Researcher: The starting design is an antibody Fv against a TusA family sulfurtransferase from Bacillota.

Target: MSEFLDCVGYICPVPVVKAQIKYKKIGIGECVTVISDHSCTPQGLKDGFKKYNCEITVEEDDGIWEITIKKLG

Starting design: VH: QVQLQESGPGLVKPSETLSLTCTVSGGSKRPRRYERGWIRQPPGKGLEWIGSIDYSGSTYYNPSLKSRVTISVDTSKNQFSLKMNSMTAADTAVYYCARLLVIGGDDDDEYSSAFVHYWGQGTLVTVSS VL: QSALTQPPSVSGAPGQRVAISCTGSSANIGAGNYVHWYQQLPRTAPKLLIYGNTRRRSGVPDRFSGSQSGTSASLVITGLQPEDEADYFCQSYDRSLRAVVFGTGTKVTVL

Predicted complex (target, then binder):
Amino acid sequence: MSEFLDCVGYICPVPVVKAQIKYKKIGIGECVTVISDHSCTPQGLKDGFKKYNCEITVEEDDGIWEITIKKLG
Amino acid sequence: QVQLQESGPGLVKPSETLSLTCTVSGGSKRPRRYERGWIRQPPGKGLEWIGSIDYSGSTYYNPSLKSRVTISVDTSKNQFSLKMNSMTAADTAVYYCARLLVIGGDDDDEYSSAFVHYWGQGTLVTVSS
Amino acid sequence: QSALTQPPSVSGAPGQRVAISCTGSSANIGAGNYVHWYQQLPRTAPKLLIYGNTRRRSGVPDRFSGSQSGTSASLVITGLQPEDEADYFCQSYDRSLRAVVFGTGTKVTVL
Repeated sequence: MSEFLDCVGYICPVPVVKAQIKYKKIGIGECVTVISDHSCTPQGLKDGFKKYNCEITVEEDDGIWEITIKKLG
Repeated sequence: QVQLQESGPGLVKPSETLSLTCTVSGGSKRPRRYERGWIRQPPGKGLEWIGSIDYSGSTYYNPSLKSRVTISVDTSKNQFSLKMNSMTAADTAVYYCARLLVIGGDDDDEYSSAFVHYWGQGTLVTVSS
Repeated sequence: QSALTQPPSVSGAPGQRVAISCTGSSANIGAGNYVHWYQQLPRTAPKLLIYGNTRRRSGVPDRFSGSQSGTSASLVITGLQPEDEADYFCQSYDRSLRAVVFGTGTKVTVL
């Protein structure tokens, strides 16, 4: 099951901490999807998840980021 | 930059079916949190959401219109469409296609929230005998 | 009628402050239901102004601000400019209707 995380209006590191909490609760093959309107969030998530076995995809449109973190192991 | 363009007839006879197509250019091709939608505005009046279709293909329709409306997607052409049966004079309006972004719905009983991120330019549809 | 009610019109002189209310119910404002705002200039499509109660779309001047309290929301324009003359619509989701709903619209007139 994919988890959705609304981080509109939050600045770093809040989206990273919230995403890490949700990520610990999902299973292998499942996703956490973060919506953010702060430009720091994509890199913050990449940095905050570098030690995990996961795949991160980033979509950006007009200052809104959709970041999907898929647990691989 | 995302651009949306409506196409279809500007004049429809009473009882006939309206068929509109929206062509999307630019932007991300497959965003997971976007929906494709239709909104209308009778001349000089307010806005009415008609319906939308999400990434998975699930459709959501305004209950007052649901029996007459079908929204579909052609992903190979980056298009989506509106069909509305049994048109009447009350259906005369400017019709907008739209891209909505979903930003709510974290927990089971939390409600999702979507806003219209991009609007098409609008096309006037007149229903007249 | 509409699930979200706005005053039909408000007016102000250049430089003044105007506020537009959006009155709803527990089914559509508050408790996780966000309010969004659109500006519609004459003879044009609406454009997103504010989303998520308070967040300005990129490029929207900071004289536009949104807020939400209880079952109501407000759009405030400070330092009113002639180009702000437009129709303004709020929008949310109504869980009772299971529908996206728009406010009745407010015409802002700059005197």

How does it sit, with each chain numbered sequentially?

Modeller: Heavy CDR-H1 lies against target Phe4 and Ile35, with backbone hydrogen bonding to target Glu66. Heavy CDR-H3 covers target Val8 and Ile64, while light Arg55 and Arg57 form salt bridges with target Asp37 and Asp62, respectively. All structures and binding effects here are computed rather than measured, and may be mistaken.

Researcher: What does heavy Ile103 to Val do in CDR-H3?

Modeller: Predicted affinity is lower. The isoleucine rests on target Val8, and valine is a carbon shorter, but the mutant cannot be placed reliably, so its contacts are unknown.

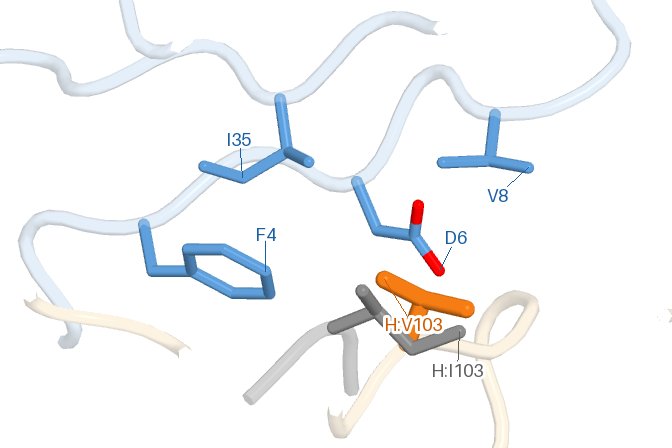
Heavy Ile103 to Val, with the old side chain gray, the new one orange, and target Phe4, Asp6, Val8 and Ile35 blue. In every panel, a dashed line is a polar contact in that particular model; the description keeps to bonds found in a majority of the models.

Researcher: And light Ser58 to Gly, in CDR-L2?

Modeller: This also lowers predicted affinity relative to the start. The serine only grazes target Asp62, which hardly explains the loss, and the mutant's pose is uncertain.

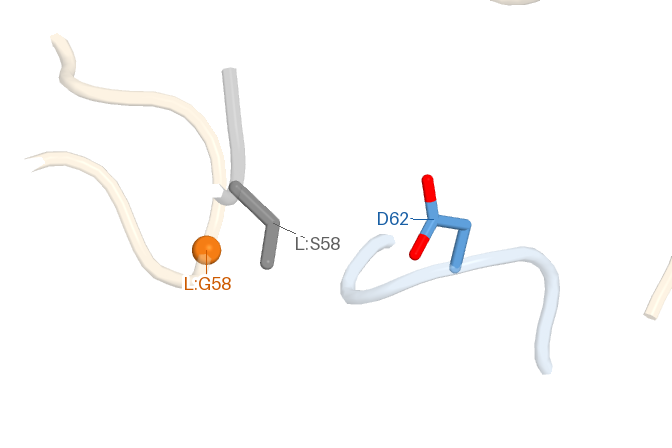
Light Ser58 to Gly beside target Asp62.

Researcher: What about heavy Gly104 to Val with heavy Gly105 to Ile?

Modeller: Predicted affinity is lower, so the starting design stays. Neither CDR-H3 glycine holds a steady target contact, and no dependable pose emerges for the mutant. Branched side chains may restrict a loop shape that glycine allows.

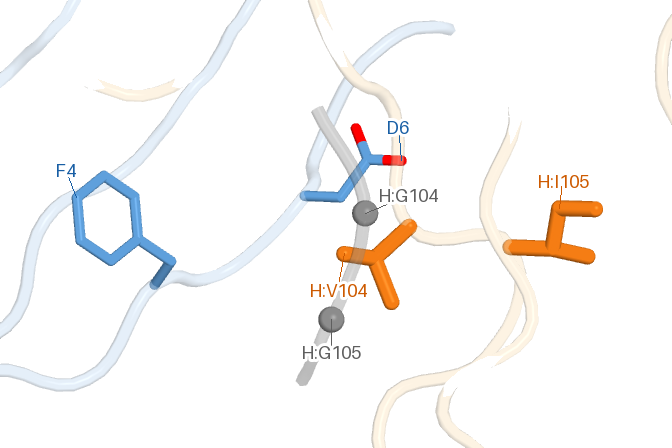
Heavy Gly104 to Val and Gly105 to Ile near target Phe4 and Asp6.

Researcher: Suppose heavy Arg33 to Ala, heavy Ile103 to Val and light Tyr34 to Arg come together.

Modeller: Predicted affinity is higher, making this the best design so far. In CDR-L1, light Arg34 forms a salt bridge with target Asp6, which the tyrosine only brushes. Heavy Ala33 keeps the arginine's contacts with target Phe4, Ile35 and Glu66, suggesting the long side chain is unnecessary. Heavy Val103 trades target Val8 for Asp6 and Ile35, and light framework Tyr51 gains contact with target Ile64. The charge pairing plausibly helps, but no single mutation can take the credit.

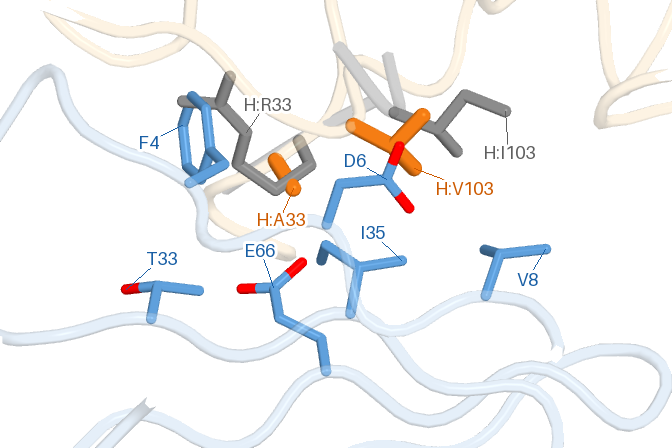
Heavy Arg33 to Ala and Ile103 to Val among target Phe4, Asp6, Val8, Ile35 and Glu66.

Researcher: From there, what does light Arg34 to Trp do?

Modeller: It gives a far lower predicted affinity. A bulky, neutral ring cannot replace the salt bridge to target Asp6, which is a likely cause, although the mutant has no trustworthy pose to inspect.

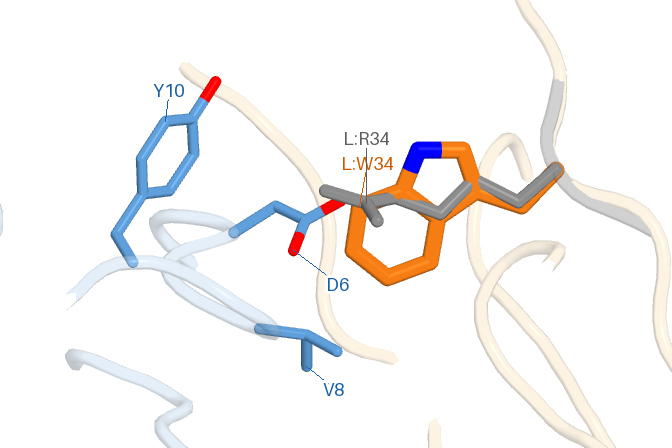
Light Arg34 to Trp, laid onto the earlier design's pose, near target Asp6, Val8 and Tyr10.

Researcher: How about heavy Arg32 to Phe, Ala33 to Tyr and Leu101 to Gly?

Modeller: Predicted affinity is far lower. Beforehand, heavy Arg32 and Ala33 lie on target Phe4 and make backbone hydrogen bonds to target Glu66, while heavy Leu101 covers target Ile64. The rings might crowd CDR-H1, and glycine removes a hydrophobic side chain, but the mutant's placement is unclear and these effects cannot be separated.

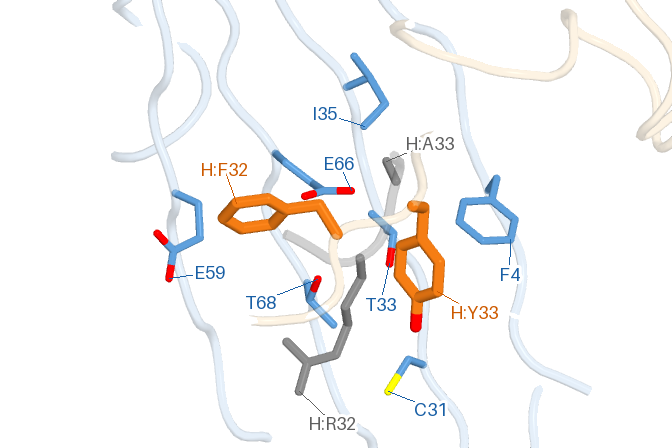
Heavy Arg32 to Phe and Ala33 to Tyr near target Phe4, Thr33, Ile35 and Glu66.

Researcher: What does light Ser58 to Gly do in this background?

Modeller: Predicted affinity is about the same, and serine stays. Its faint touch on target Asp62 disappears. The same mutation is unfavorable in the starting design, so its effect seems to depend on the surrounding sequence.

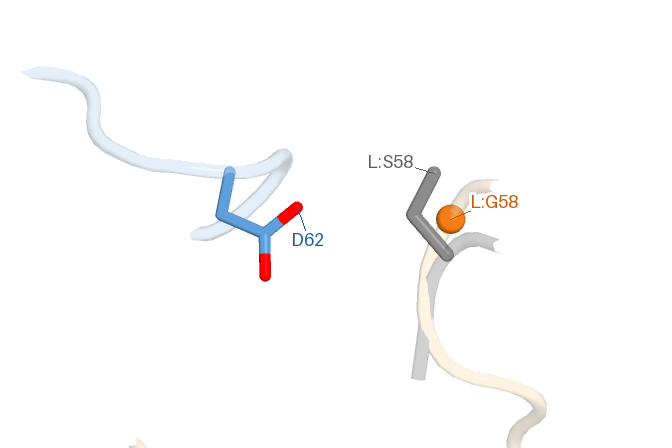
Light Ser58 to Gly near target Asp62.

Researcher: And heavy Val102 to His with heavy Phe115 to Leu, in CDR-H3?

Modeller: They leave predicted affinity essentially unchanged, and neither is kept. Histidine loses the valine's marginal contact with target Phe4, while leucine skims target Ile64 as phenylalanine does. Heavy Val103 also comes off target Ile35, with no evident net cost.

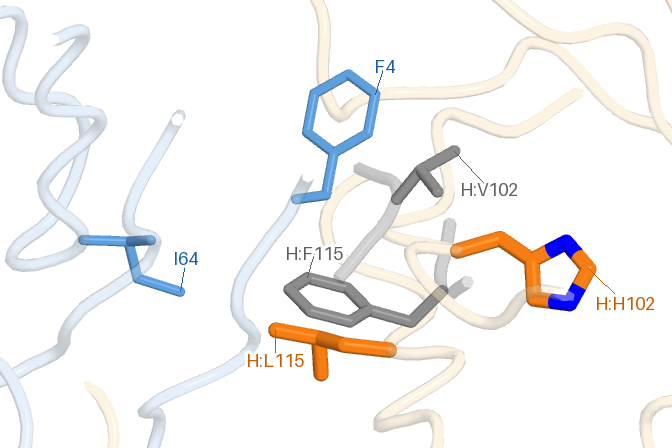
Heavy Val102 to His and Phe115 to Leu with target Phe4 and Ile64.

Researcher: What comes of heavy Pro31 to Leu, in CDR-H1?

Modeller: Predicted affinity is far higher, and this becomes the best design so far. Proline scarcely reaches target Glu59 and Glu66, whereas leucine nestles against both, plus target Asp61 and Ile64. Even acidic residues have carbon stems that a hydrophobic side chain can rest on. Hydrogen bonds also appear from heavy Arg32 to target Thr68, from heavy Tyr34 to target Asp61, and between the backbones of heavy Gly104 and target Asp6. Leucine probably fills the patch better, and removing proline's constraint may let the loop settle.

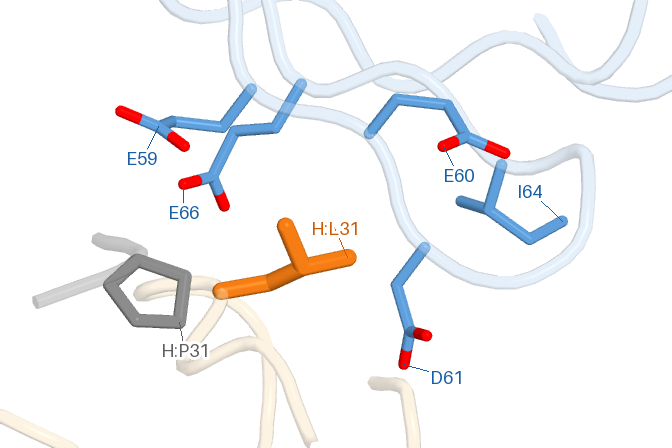
Heavy Pro31 to Leu among target Glu59, Glu60, Asp61, Ile64 and Glu66.

Researcher: What about heavy Ser113 to Ile, in CDR-H3?

Modeller: The mutant has higher predicted affinity and is carried forward. Serine only brushes target Asp6, while isoleucine rests on target Val8. That hydrophobic pairing apparently outweighs losing heavy Gly104's backbone hydrogen bonds to target Phe4 and Asp6, and heavy Asp107's salt bridge to target Lys25.

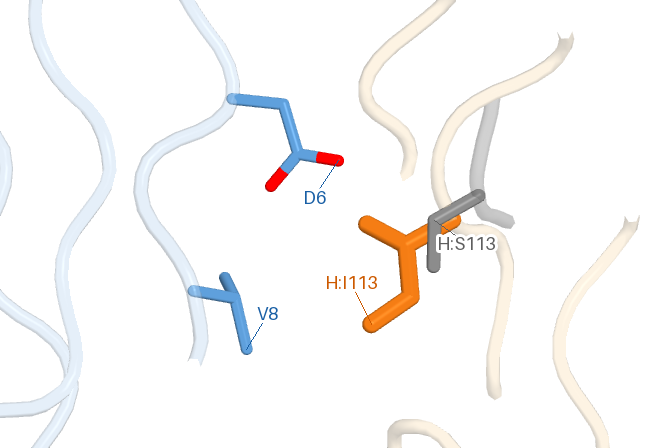
Heavy Ser113 to Ile beside target Asp6 and Val8.

Researcher: And heavy Tyr55 to Leu, in CDR-H2?

Modeller: Predicted affinity hardly moves, so tyrosine stays. It hydrogen bonds to target Glu3 and lies against target Glu3 and Phe4, whereas leucine makes no lasting contact. Those interactions seem to add little overall.

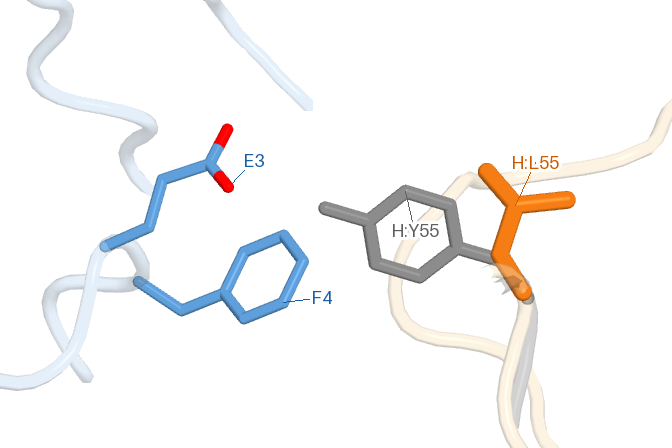
Heavy Tyr55 to Leu near target Glu3 and Phe4.

Researcher: How does light Ser58 to His fare?

Modeller: There is no appreciable change in predicted affinity, and it is not kept. Histidine, like serine, only skims target Asp62, so the larger side chain appears to find nothing useful.

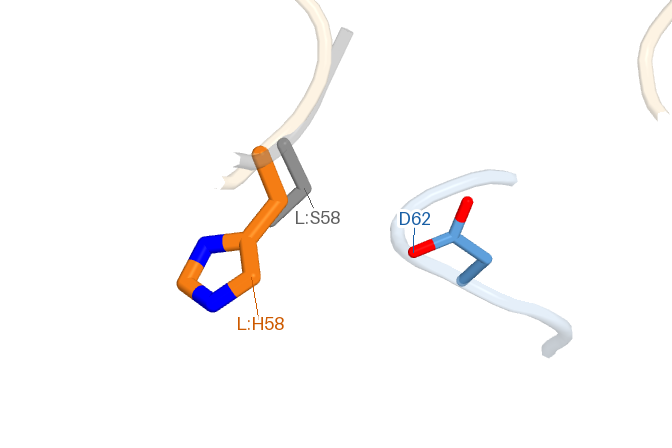
Light Ser58 to His beside target Asp62.

Researcher: What happens with heavy Ala33 to Lys?

Modeller: Predicted affinity ends up far lower. Lysine keeps the contacts with target Phe4, Ile35 and Glu66, and heavy Ser28 and Arg30 even gain interactions with target Glu59. However, heavy Leu31 leaves target Ile64, heavy Arg32 loses its salt bridge to target Glu3, and heavy Tyr34 loses its hydrogen bond to target Asp61. The longer side chain seems to displace the loop, despite a charge that complements this acidic target.

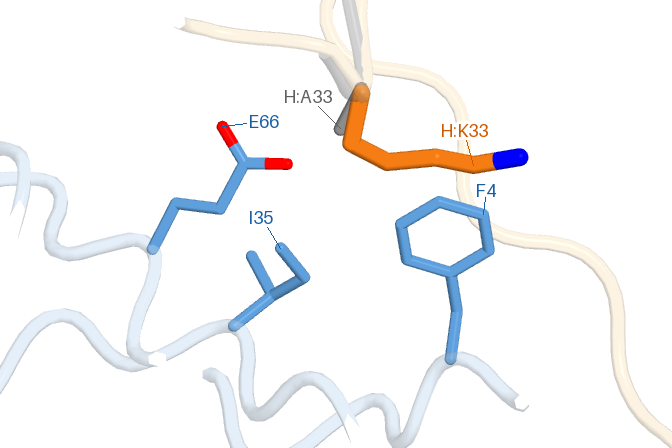
Heavy Ala33 to Lys with target Phe4, Ile35 and Glu66.

Researcher: What about heavy Arg36 to Asp in CDR-H1, with light Asn33 to Tyr in CDR-L1?

Modeller: Together they give higher predicted affinity, and both join the best design so far. Neither position touches the target steadily before or after, so the contacts do not explain the gain or say which mutation matters.

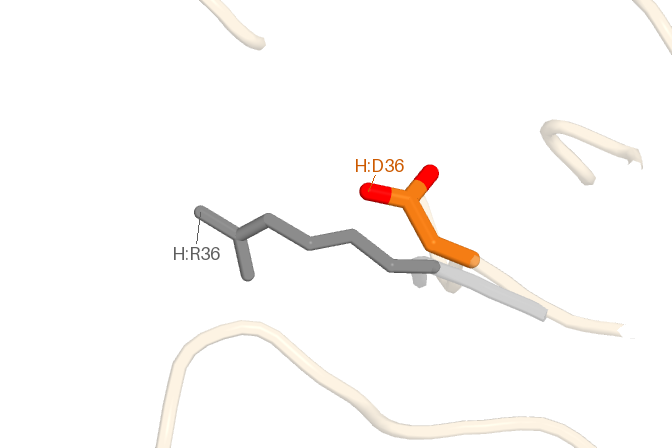
Heavy Arg36 to Asp, with no target residue close enough to be drawn.

Researcher: And heavy Leu31 to Phe, heavy Arg32 to Leu and light Arg34 to Tyr?

Modeller: Predicted affinity is lower. Heavy Phe31 extends its reach to target Glu60 and Trp65. Heavy Leu32 retains target Phe4 and Glu66 but gives up the salt bridge to target Glu3 and hydrogen bonds to target Thr33 and Thr68. Light Tyr34 hydrogen bonds to target Asp6 in place of a salt bridge and loses the bond to target Val8's backbone. Heavy Tyr34 also stops resting on target Asp61. The lost polar interactions may outweigh the broader packing, though no mutation is isolated.

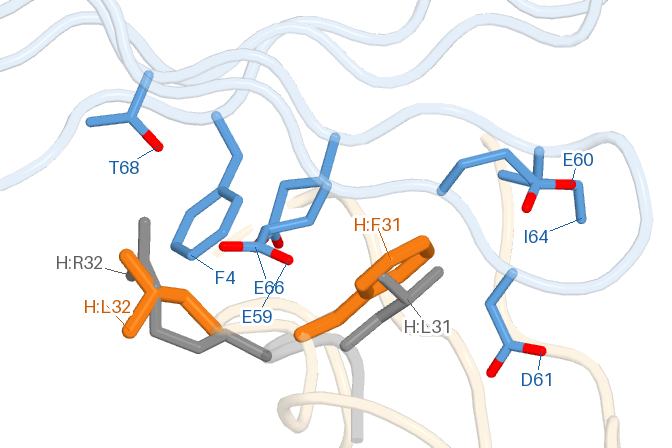
Heavy Leu31 to Phe and Arg32 to Leu among target Phe4, Glu59, Glu60, Asp61, Ile64, Glu66 and Thr68.

Researcher: Which design is best overall?

Modeller: It carries heavy Pro31 to Leu, Arg33 to Ala, Arg36 to Asp, Ile103 to Val and Ser113 to Ile, with light Asn33 to Tyr and Tyr34 to Arg. Its predicted affinity is far higher than the starting design's, and its interface is modelled with confidence.

Final design: VH: QVQLQESGPGLVKPSETLSLTCTVSGGSKRLRAYEDGWIRQPPGKGLEWIGSIDYSGSTYYNPSLKSRVTISVDTSKNQFSLKMNSMTAADTAVYYCARLLVVGGDDDDEYSIAFVHYWGQGTLVTVSS VL: QSALTQPPSVSGAPGQRVAISCTGSSANIGAGYRVHWYQQLPRTAPKLLIYGNTRRRSGVPDRFSGSQSGTSASLVITGLQPEDEADYFCQSYDRSLRAVVFGTGTKVTVL

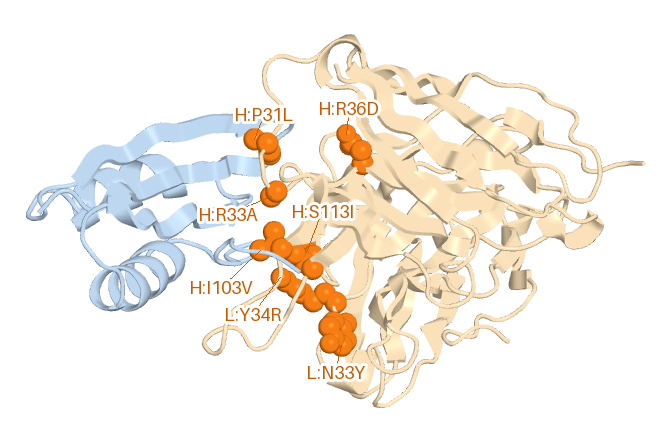
The whole final complex, with the target pale blue, the binder pale orange, and side chains that differ from the start as orange spheres.

Researcher: So what does this target want from a binder?

Modeller: The predictions favor well-sized hydrophobic side chains surrounded by partners for the target's acids. Heavy CDR-H1 does best with leucine at 31 against target Ile64 and nearby acidic residues, arginine at 32 reaching target Glu3, and a small alanine at 33 over target Phe4 and Ile35. In CDR-H3, aliphatic heavy Leu101, Val103 and Ile113 cover target Ile64, Ile35 and Val8, respectively, though the valine is favored only in combination. Light Arg34, Arg55 and Arg57 pair with target Asp6, Asp37 and Asp62.

The predictions argue against long or bulky residues at heavy 33 and aromatic replacements for light Arg34. More tentatively, they discourage replacing heavy Gly104 and Gly105 together with branched residues, or trading the arginines' polar contacts for more hydrophobic surface.